The target was a DUF4399 domain-containing protein from Cyanophyceae. Its site centred on the strands and loop running from T120 to Y128, flanked by loop residues such as I80, P96 and V99.

Target sequence: MKLARLTIATATLLSLGSVLTASPARSDAGHGDHGGHTPAEVPHSDGGHGDGAHGHHTPLEVSADQPVPRVSLAIAADPIGGWNLQITTENWRFAPERVNTSSLSTEGHAHLYIDGEKVTRIYSEWYYLPSLPPGEHTLTVSLNANGHEALTYQGQPIEASVVVTVPAR

The binder was a 75-residue minibinder that met this site mainly through its second helix, with support from its third.

Starting sequence: MKSKKEIIEILSKGIDKLEKVVKSITFKDNDKYKRARLQKYFNKLFNIVYDLDKDDPEVKKLIKKMAKIYELFKR

Predicted complex (target, then binder):
């Protein structure tokens, strides 16, 4: 099991790098020993759906006396399958280096909700969704302080939503 | 079933490989697919590491490595 998990983690990393570099035989992209994109799904069924430790903390209300954080989303189909979610922010930054430290209203991480259910935390500007069930889905991203408080302004969460429609198979 | 120590070792190797890949490339706005895929892997690893015992010194080391990798994305 150790070897299989190590191989899967290595293959996933190499696959991501190789999608960026085309084929393993190419040497001009400046990537190390990176292979192609992994077409097979990463086996993480035992790694679990939703490490659902996403807390519901008392909100952190942002004062009107400072620049108010804003978030916007863009979603696009990925040429090799799945979806790319881009998170753009103003007056706020991702700060994974400060996770579990004192909360500031100008930094933190994001939470992703799909159809109202919390799915994961996001610590960087791009998130890749490898698949969604057929049908229409609403993706919502909310900004959170590193103490895990949802940021609010005038009593409303600082969030944005986009809709993605996944074709029937 | 894997022990916590074995899980930390696997994660450490994955984090080191991610760092190597991210160091080897400079992100530009026109490379959004590269950034998105590497940041997907970063987010997956960070969530796993963060859900481990955050008071464990070995877990704190992994979080510190992940934070340094994130700074490379900002280049």
């Amino acid at each position: 099991m150790k070897l299989a998990r190590l191989t899967i983690a290595t293959a996933t990393l190499l696959s991501l790098g190789s999608v960026l570099t085309a084929s393993p035989a190419r040497s001009d992209a400046g990537h190390g020993d990176h292979g192609g994109h992994t077409p097979a799904e990463v086996p993480h069924s035992d790694g679990g759906h939703g490490d659902g430790a996403h807390g519901h903390h008392t909100p952190l209300e942002v004062s009107a006396d400072q620049p108010v954080p804003r978030v916007s989303l863009a979603i696009a189909a990925d040429p090799i399958g799945g979806w790319n979610l881009q998170i753009t922010t103003e007056n706020w930054r991702f700060a994974p280096e400060r996770v579990n430290t004192s909360s500031l209203s100008t930094e933190g991480h994001a939470h992703l909700y799909i159809d109202g259910e919390k799915v994961t935390r996001i610590y960087s500007e791009w998130y890749y969704l490898p698949s969604l069930p057929p049908g229409e889905h609403t993706l919502t991203v909310s900004l959170n302080a590193n103490g895990h408080e949802a940021l609010t302004y005038q009593g409303q969460p600082i969030e944005a939503s986009v809709v993605v429609t996944v074709p029937a198979r | 079933m894997k022990s916590k120590k074995e899980i930390i070792e696997i994660l450490s190797k994955g984090i080191d490989k991610l760092e190597k890949v991210v160091k080897s490339i400079t992100f530009k706005d026109n490379d959004k697919y590269k950034r998105a895929r590497l940041q997907k892997y970063f987010n997956k690893l960070f969530n796993i590491v963060y859900d481990l015992d955050k008071d464990d010194p070995e877990v704190k080391k992994l979080i510190k490595k992940m934070a340094k990798i994130y700074e490379l994305f900002k280049r």

All structures and binding outcomes in this document were computational predictions, not measurements.

## Variant 1: Q39V

The model said that Q39V left the interface about as strong as before. On helix 2, the glutamine had rested against target S124 and W126 and formed hydrogen bonds with E125 and the backbone of W126. Valine, whose side chain cannot make such bonds, touched only W126. The binder shifted, and its N47 reached target Y123, which may have offset the loss. The edit was not kept.

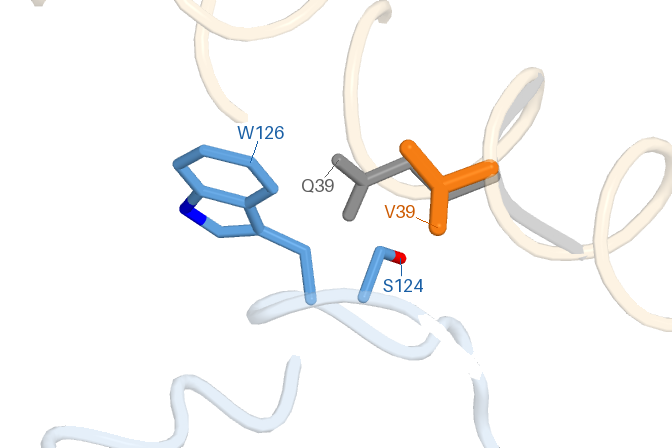
Q39V beside target S124 and W126, with the old side chain in gray, the new one in orange and target residues in blue. In every panel, a dashed line is a polar contact in that particular model; a bond that most other predictions lack is treated as absent in the text.

## Variant 2: R37W

Per the model, R37W probably left recognition of the target intact. The helix 2 arginine had formed a salt bridge with target D78 and touched V19 and I80. Tryptophan gave up the bridge but added target Y128 to those contacts, apparently an even trade of charge pairing for hydrophobic surface. The starting design stayed in place.

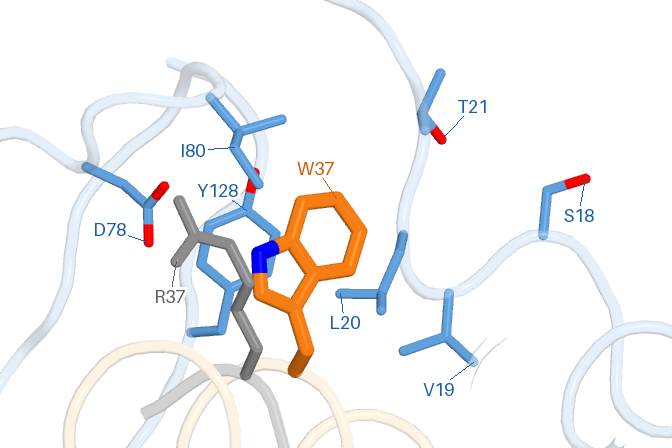
R37W with target residues including V19, D78, I80 and Y128.

## Variant 3: R35A

Next to the best design so far, the R35A variant was predicted to bind about equally well. Arginine had leaned from helix 2 onto target W126, whereas alanine made no lasting contact. That interaction seemed dispensable, but the edit was not adopted.

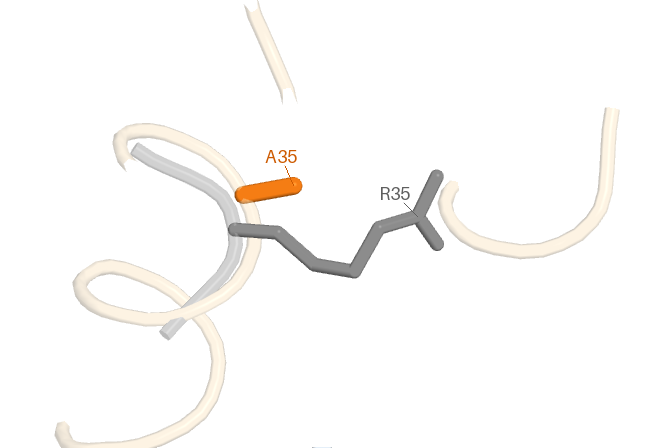
R35A, with no target residue near enough to be drawn.

## Variant 4: K40R and Y70M

Predicted binding after K40R and Y70M was on par with that of the best design so far. On helix 2, arginine retained lysine's contact with target Y128, reached P130, and added hydrogen bonds to Y127 and the Y128 backbone. On helix 3, methionine touched only target P96, losing tyrosine's contacts with F94, S124 and E125. A gain and a loss may have cancelled, though neither edit was tried alone. Both were set aside.

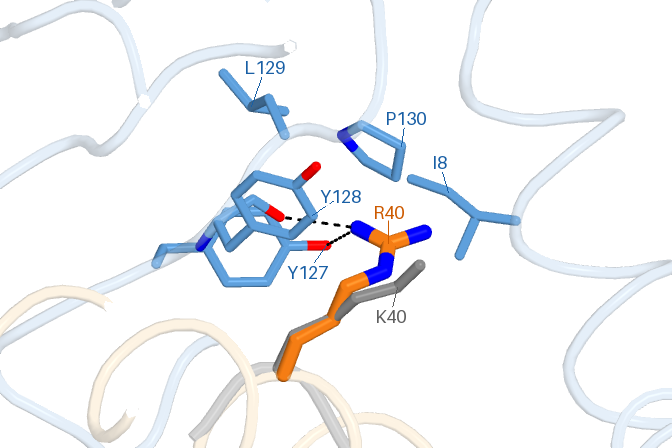
K40R with target residues including Y127, Y128 and P130.

## Variant 5: N43R

Scoring N43R suggested far poorer binding. In the middle of helix 2, asparagine had sat against target I122 and hydrogen-bonded to S124 and the backbones of Y123 and W126. With arginine, the model could not place the binder reliably. The long, charged side chain probably did not fit so close to the target's main chain, and the edit was dropped.

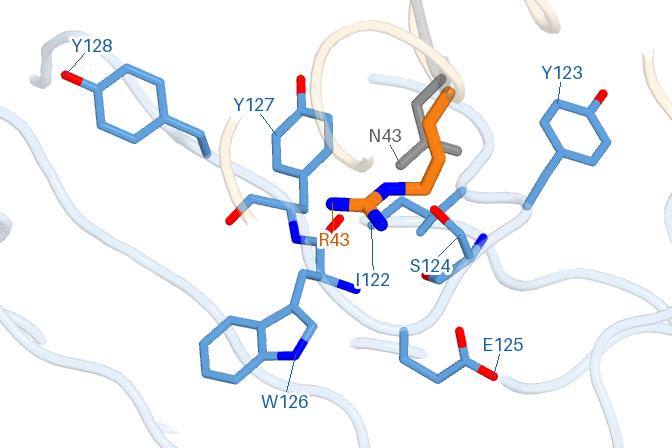
N43R laid onto the earlier pose, beside target I122 through Y128.

## Variant 6: S24T

The model said that S24T left the strength of the interface essentially unchanged. Neither serine nor threonine at this helix 1 position engaged the target consistently, so the extra methyl group presumably had little to act on. Serine was retained.

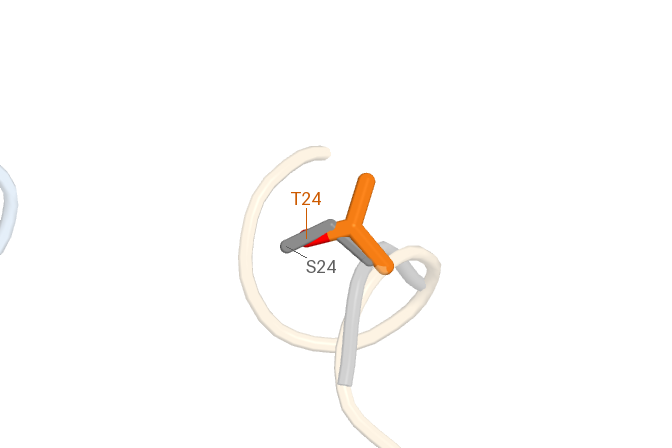
S24T, with no target residue close enough to appear.

## Variant 7: A36P

Per the model, A36P probably enhanced recognition of the target. Alanine on helix 2 had touched only target W126, while proline touched N84 as well. Proline often disrupts helices but is better tolerated near their beginnings, and here its ring may have supplied a rigid surface for packing. This variant became the best design so far.

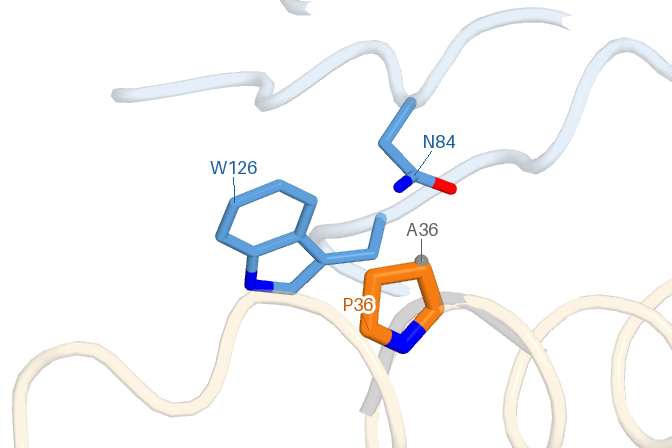
A36P beside target N84 and W126.

## Variant 8: R37H and A67L

Next to the best design so far, the variant with R37H and A67L was predicted to bind worse. Histidine replaced the salt bridge to target D78 with a hydrogen bond and reached Y128. On helix 3, leucine added target P96 to alanine's contact with E97. As the binder moved, however, its F42 left target P96 and Y123, and its Q39 lost a hydrogen bond to target E125. Those losses may have outweighed the gains, but neither edit could be blamed individually. Both were discarded.

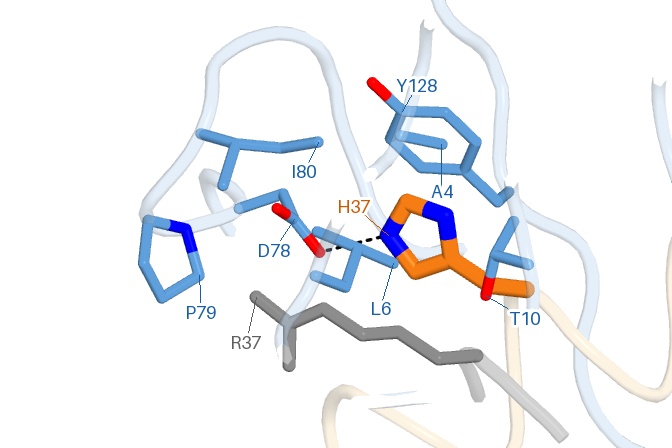
R37H with target residues including D78, I80 and Y128.

## Variant 9: I10R and Y70N

Predicted binding after I10R and Y70N was far worse than that of the best design so far. Position 10, on helix 1, exchanged target V19 for target T10. At position 70, tyrosine had covered target F94, P96, S124 and E125 and hydrogen-bonded to E125, whereas asparagine merely grazed P96, Y123 and S124.

Since methionine had been tolerated there in variant 4, the loss of hydrophobic bulk was a plausible cause. Both comparisons involved a second edit, however, so I10R could also have been responsible. Neither edit was kept.

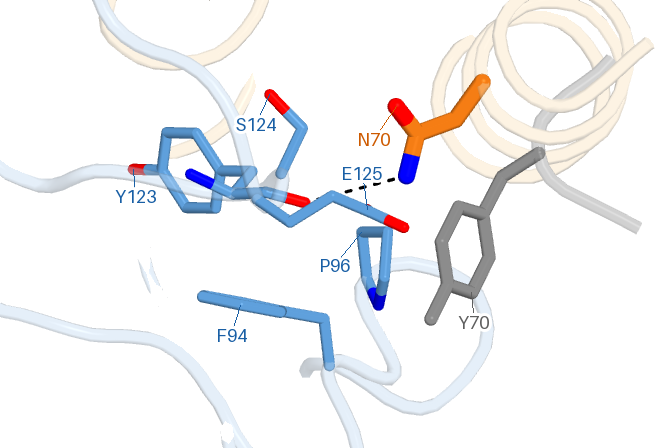
Y70N beside target F94, P96, Y123, S124 and E125.

## Variant 10: V21T and F46L

Scoring V21T with F46L suggested better binding. Position 21, on helix 1, had no stable contact with the target before or after. On helix 2, phenylalanine had lain against target P96, V99 and Y123, and the smaller leucine retained P96 and Y123. The binder resettled, losing some contacts while its K40 gained target Y127 and a hydrogen bond to the Y128 backbone. Leucine may have allowed a better fit, or threonine may have acted through the binder's fold. Both edits were carried forward alongside A36P.

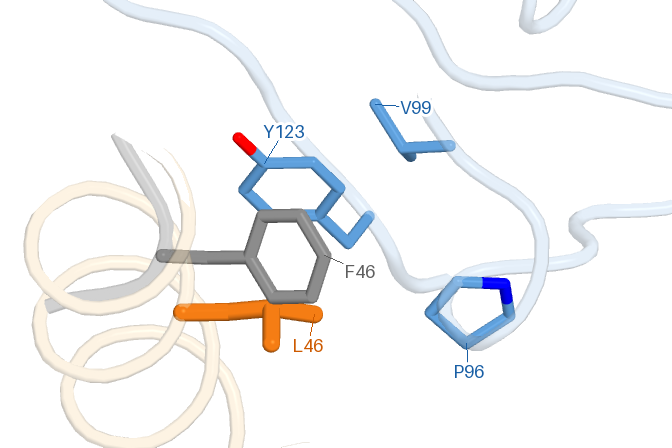
F46L beside target P96, V99 and Y123.

## Variant 11: N43S

The model said that N43S strengthened the interface. Serine preserved asparagine's hydrogen bond to the backbone of target Y123, gave up I122 and S124, and touched Y127. In the adjusted pose, binder P36 and N47 made new hydrogen bonds through their backbones to target Y128 and R121, respectively. Taken with the arginine result, this suggested a tight spot suited to a small polar side chain. N43S joined the best design so far.

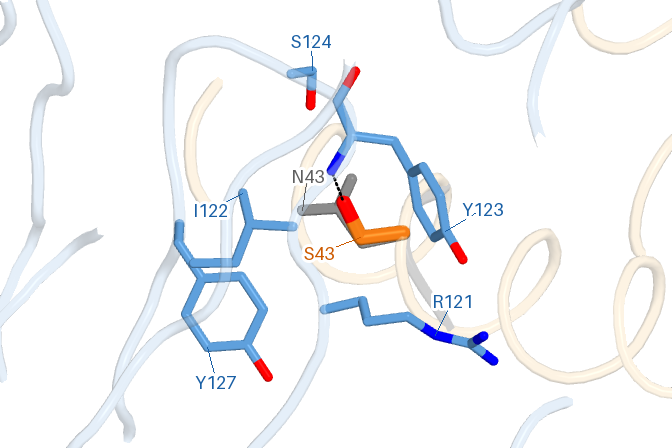
N43S with target R121, I122, Y123, S124 and Y127.

## Variant 12: Y50D

Per the model, Y50D probably improved recognition of the target. Near the end of helix 2, tyrosine had touched target V99 and Y123 and hydrogen-bonded to the P96 backbone. Aspartate still touched V99 and Y123, but also formed a salt bridge with target R121 and hydrogen bonds with N100, Y123 and H148. A compact negative group appeared to suit this cluster of hydrogen-bond donors and positive charge. The edit was carried forward.

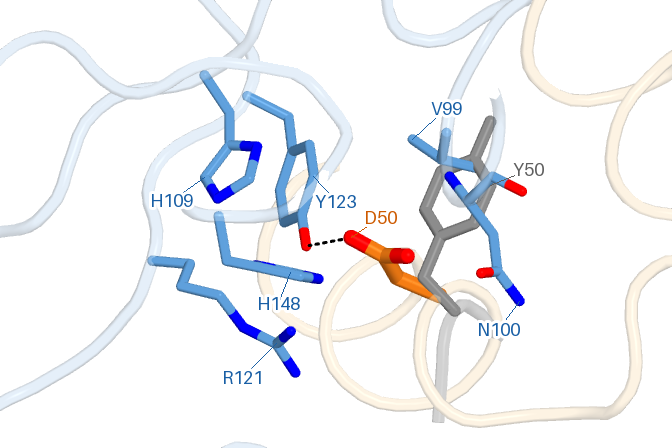
Y50D among target V99, N100, H109, R121, Y123 and H148.

## Variant 13: K40M

Next to the best design so far, the K40M variant was expected to bind about equally well. Like lysine, methionine lay against target Y127 and Y128, and it also reached V19. The long side chain, more than its charge, seemed to be what met these rings. Lysine stayed.

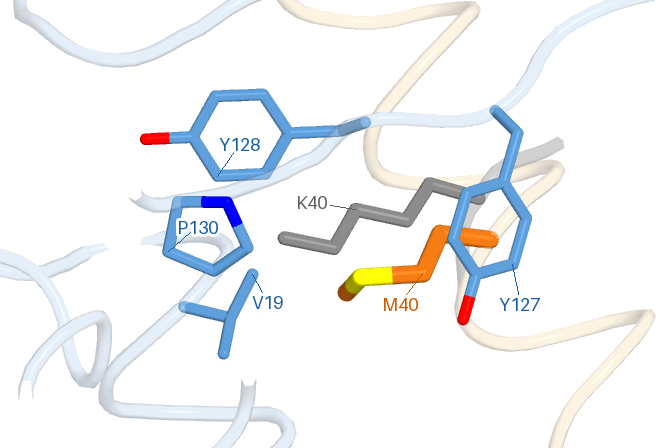
K40M beside target V19, Y127, Y128 and P130.

## Variant 14: A67G

Computed binding after A67G was on par with that of the best design so far. Alanine had rested on target E97, which glycine only brushed, and binder Y33 lost contact with target I80. The methyl group on helix 3 apparently contributed little, and the edit was not taken up.

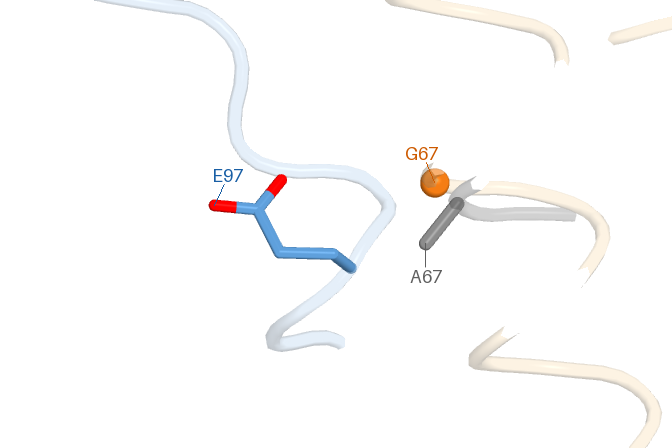
A67G beside target E97.

## Variant 15: K4R

Scoring K4R suggested unchanged binding. Neither positively charged residue on helix 1 held a contact with the target. Binder S43 slipped from target Y127, and binder D50 lost its hydrogen bond to target H148, and the contacts did not explain why this cost so little. The edit was not kept.

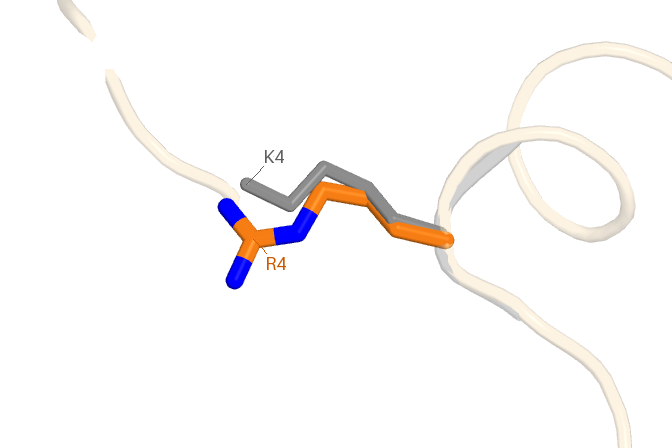
K4R, with no target residue near enough to be shown.

## The final design

The best design overall was variant 12, carrying V21T, A36P, N43S, F46L and Y50D. It was predicted to bind far better than the starting design, with a confidently modelled interface.

Final sequence: MKSKKEIIEILSKGIDKLEKTVKSITFKDNDKYKRPRLQKYFSKLLNIVDDLDKDDPEVKKLIKKMAKIYELFKR

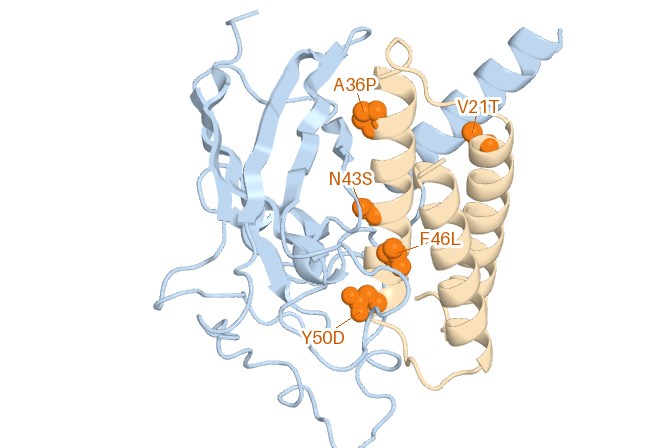
The final complex, with the target in pale blue, the binder in pale orange and the side chains that differ from the start as orange spheres.

## What this target wanted

The predictions favored an interface carried by binder helix 2. They preferred proline at position 36 against target N84 and W126, a small hydrogen-bonding residue at 43 beside the target's Y123 backbone, and aspartate at 50, which joined binder N47 and D51 around target R121. Hydrophobic side chains at binder positions 42, 46 and 70 covered the patch around target P96 and Y123, although leucine at 46 was favored only in combination with V21T.

Binder positions 35, 37, 39, 40 and 67 each tolerated a single substitution without predicted gain. The predictions argued most clearly against a long, charged residue at 43. On the less specific evidence of paired edits, they also argued against a short polar residue at 70 together with I10R, and against R37H together with A67L.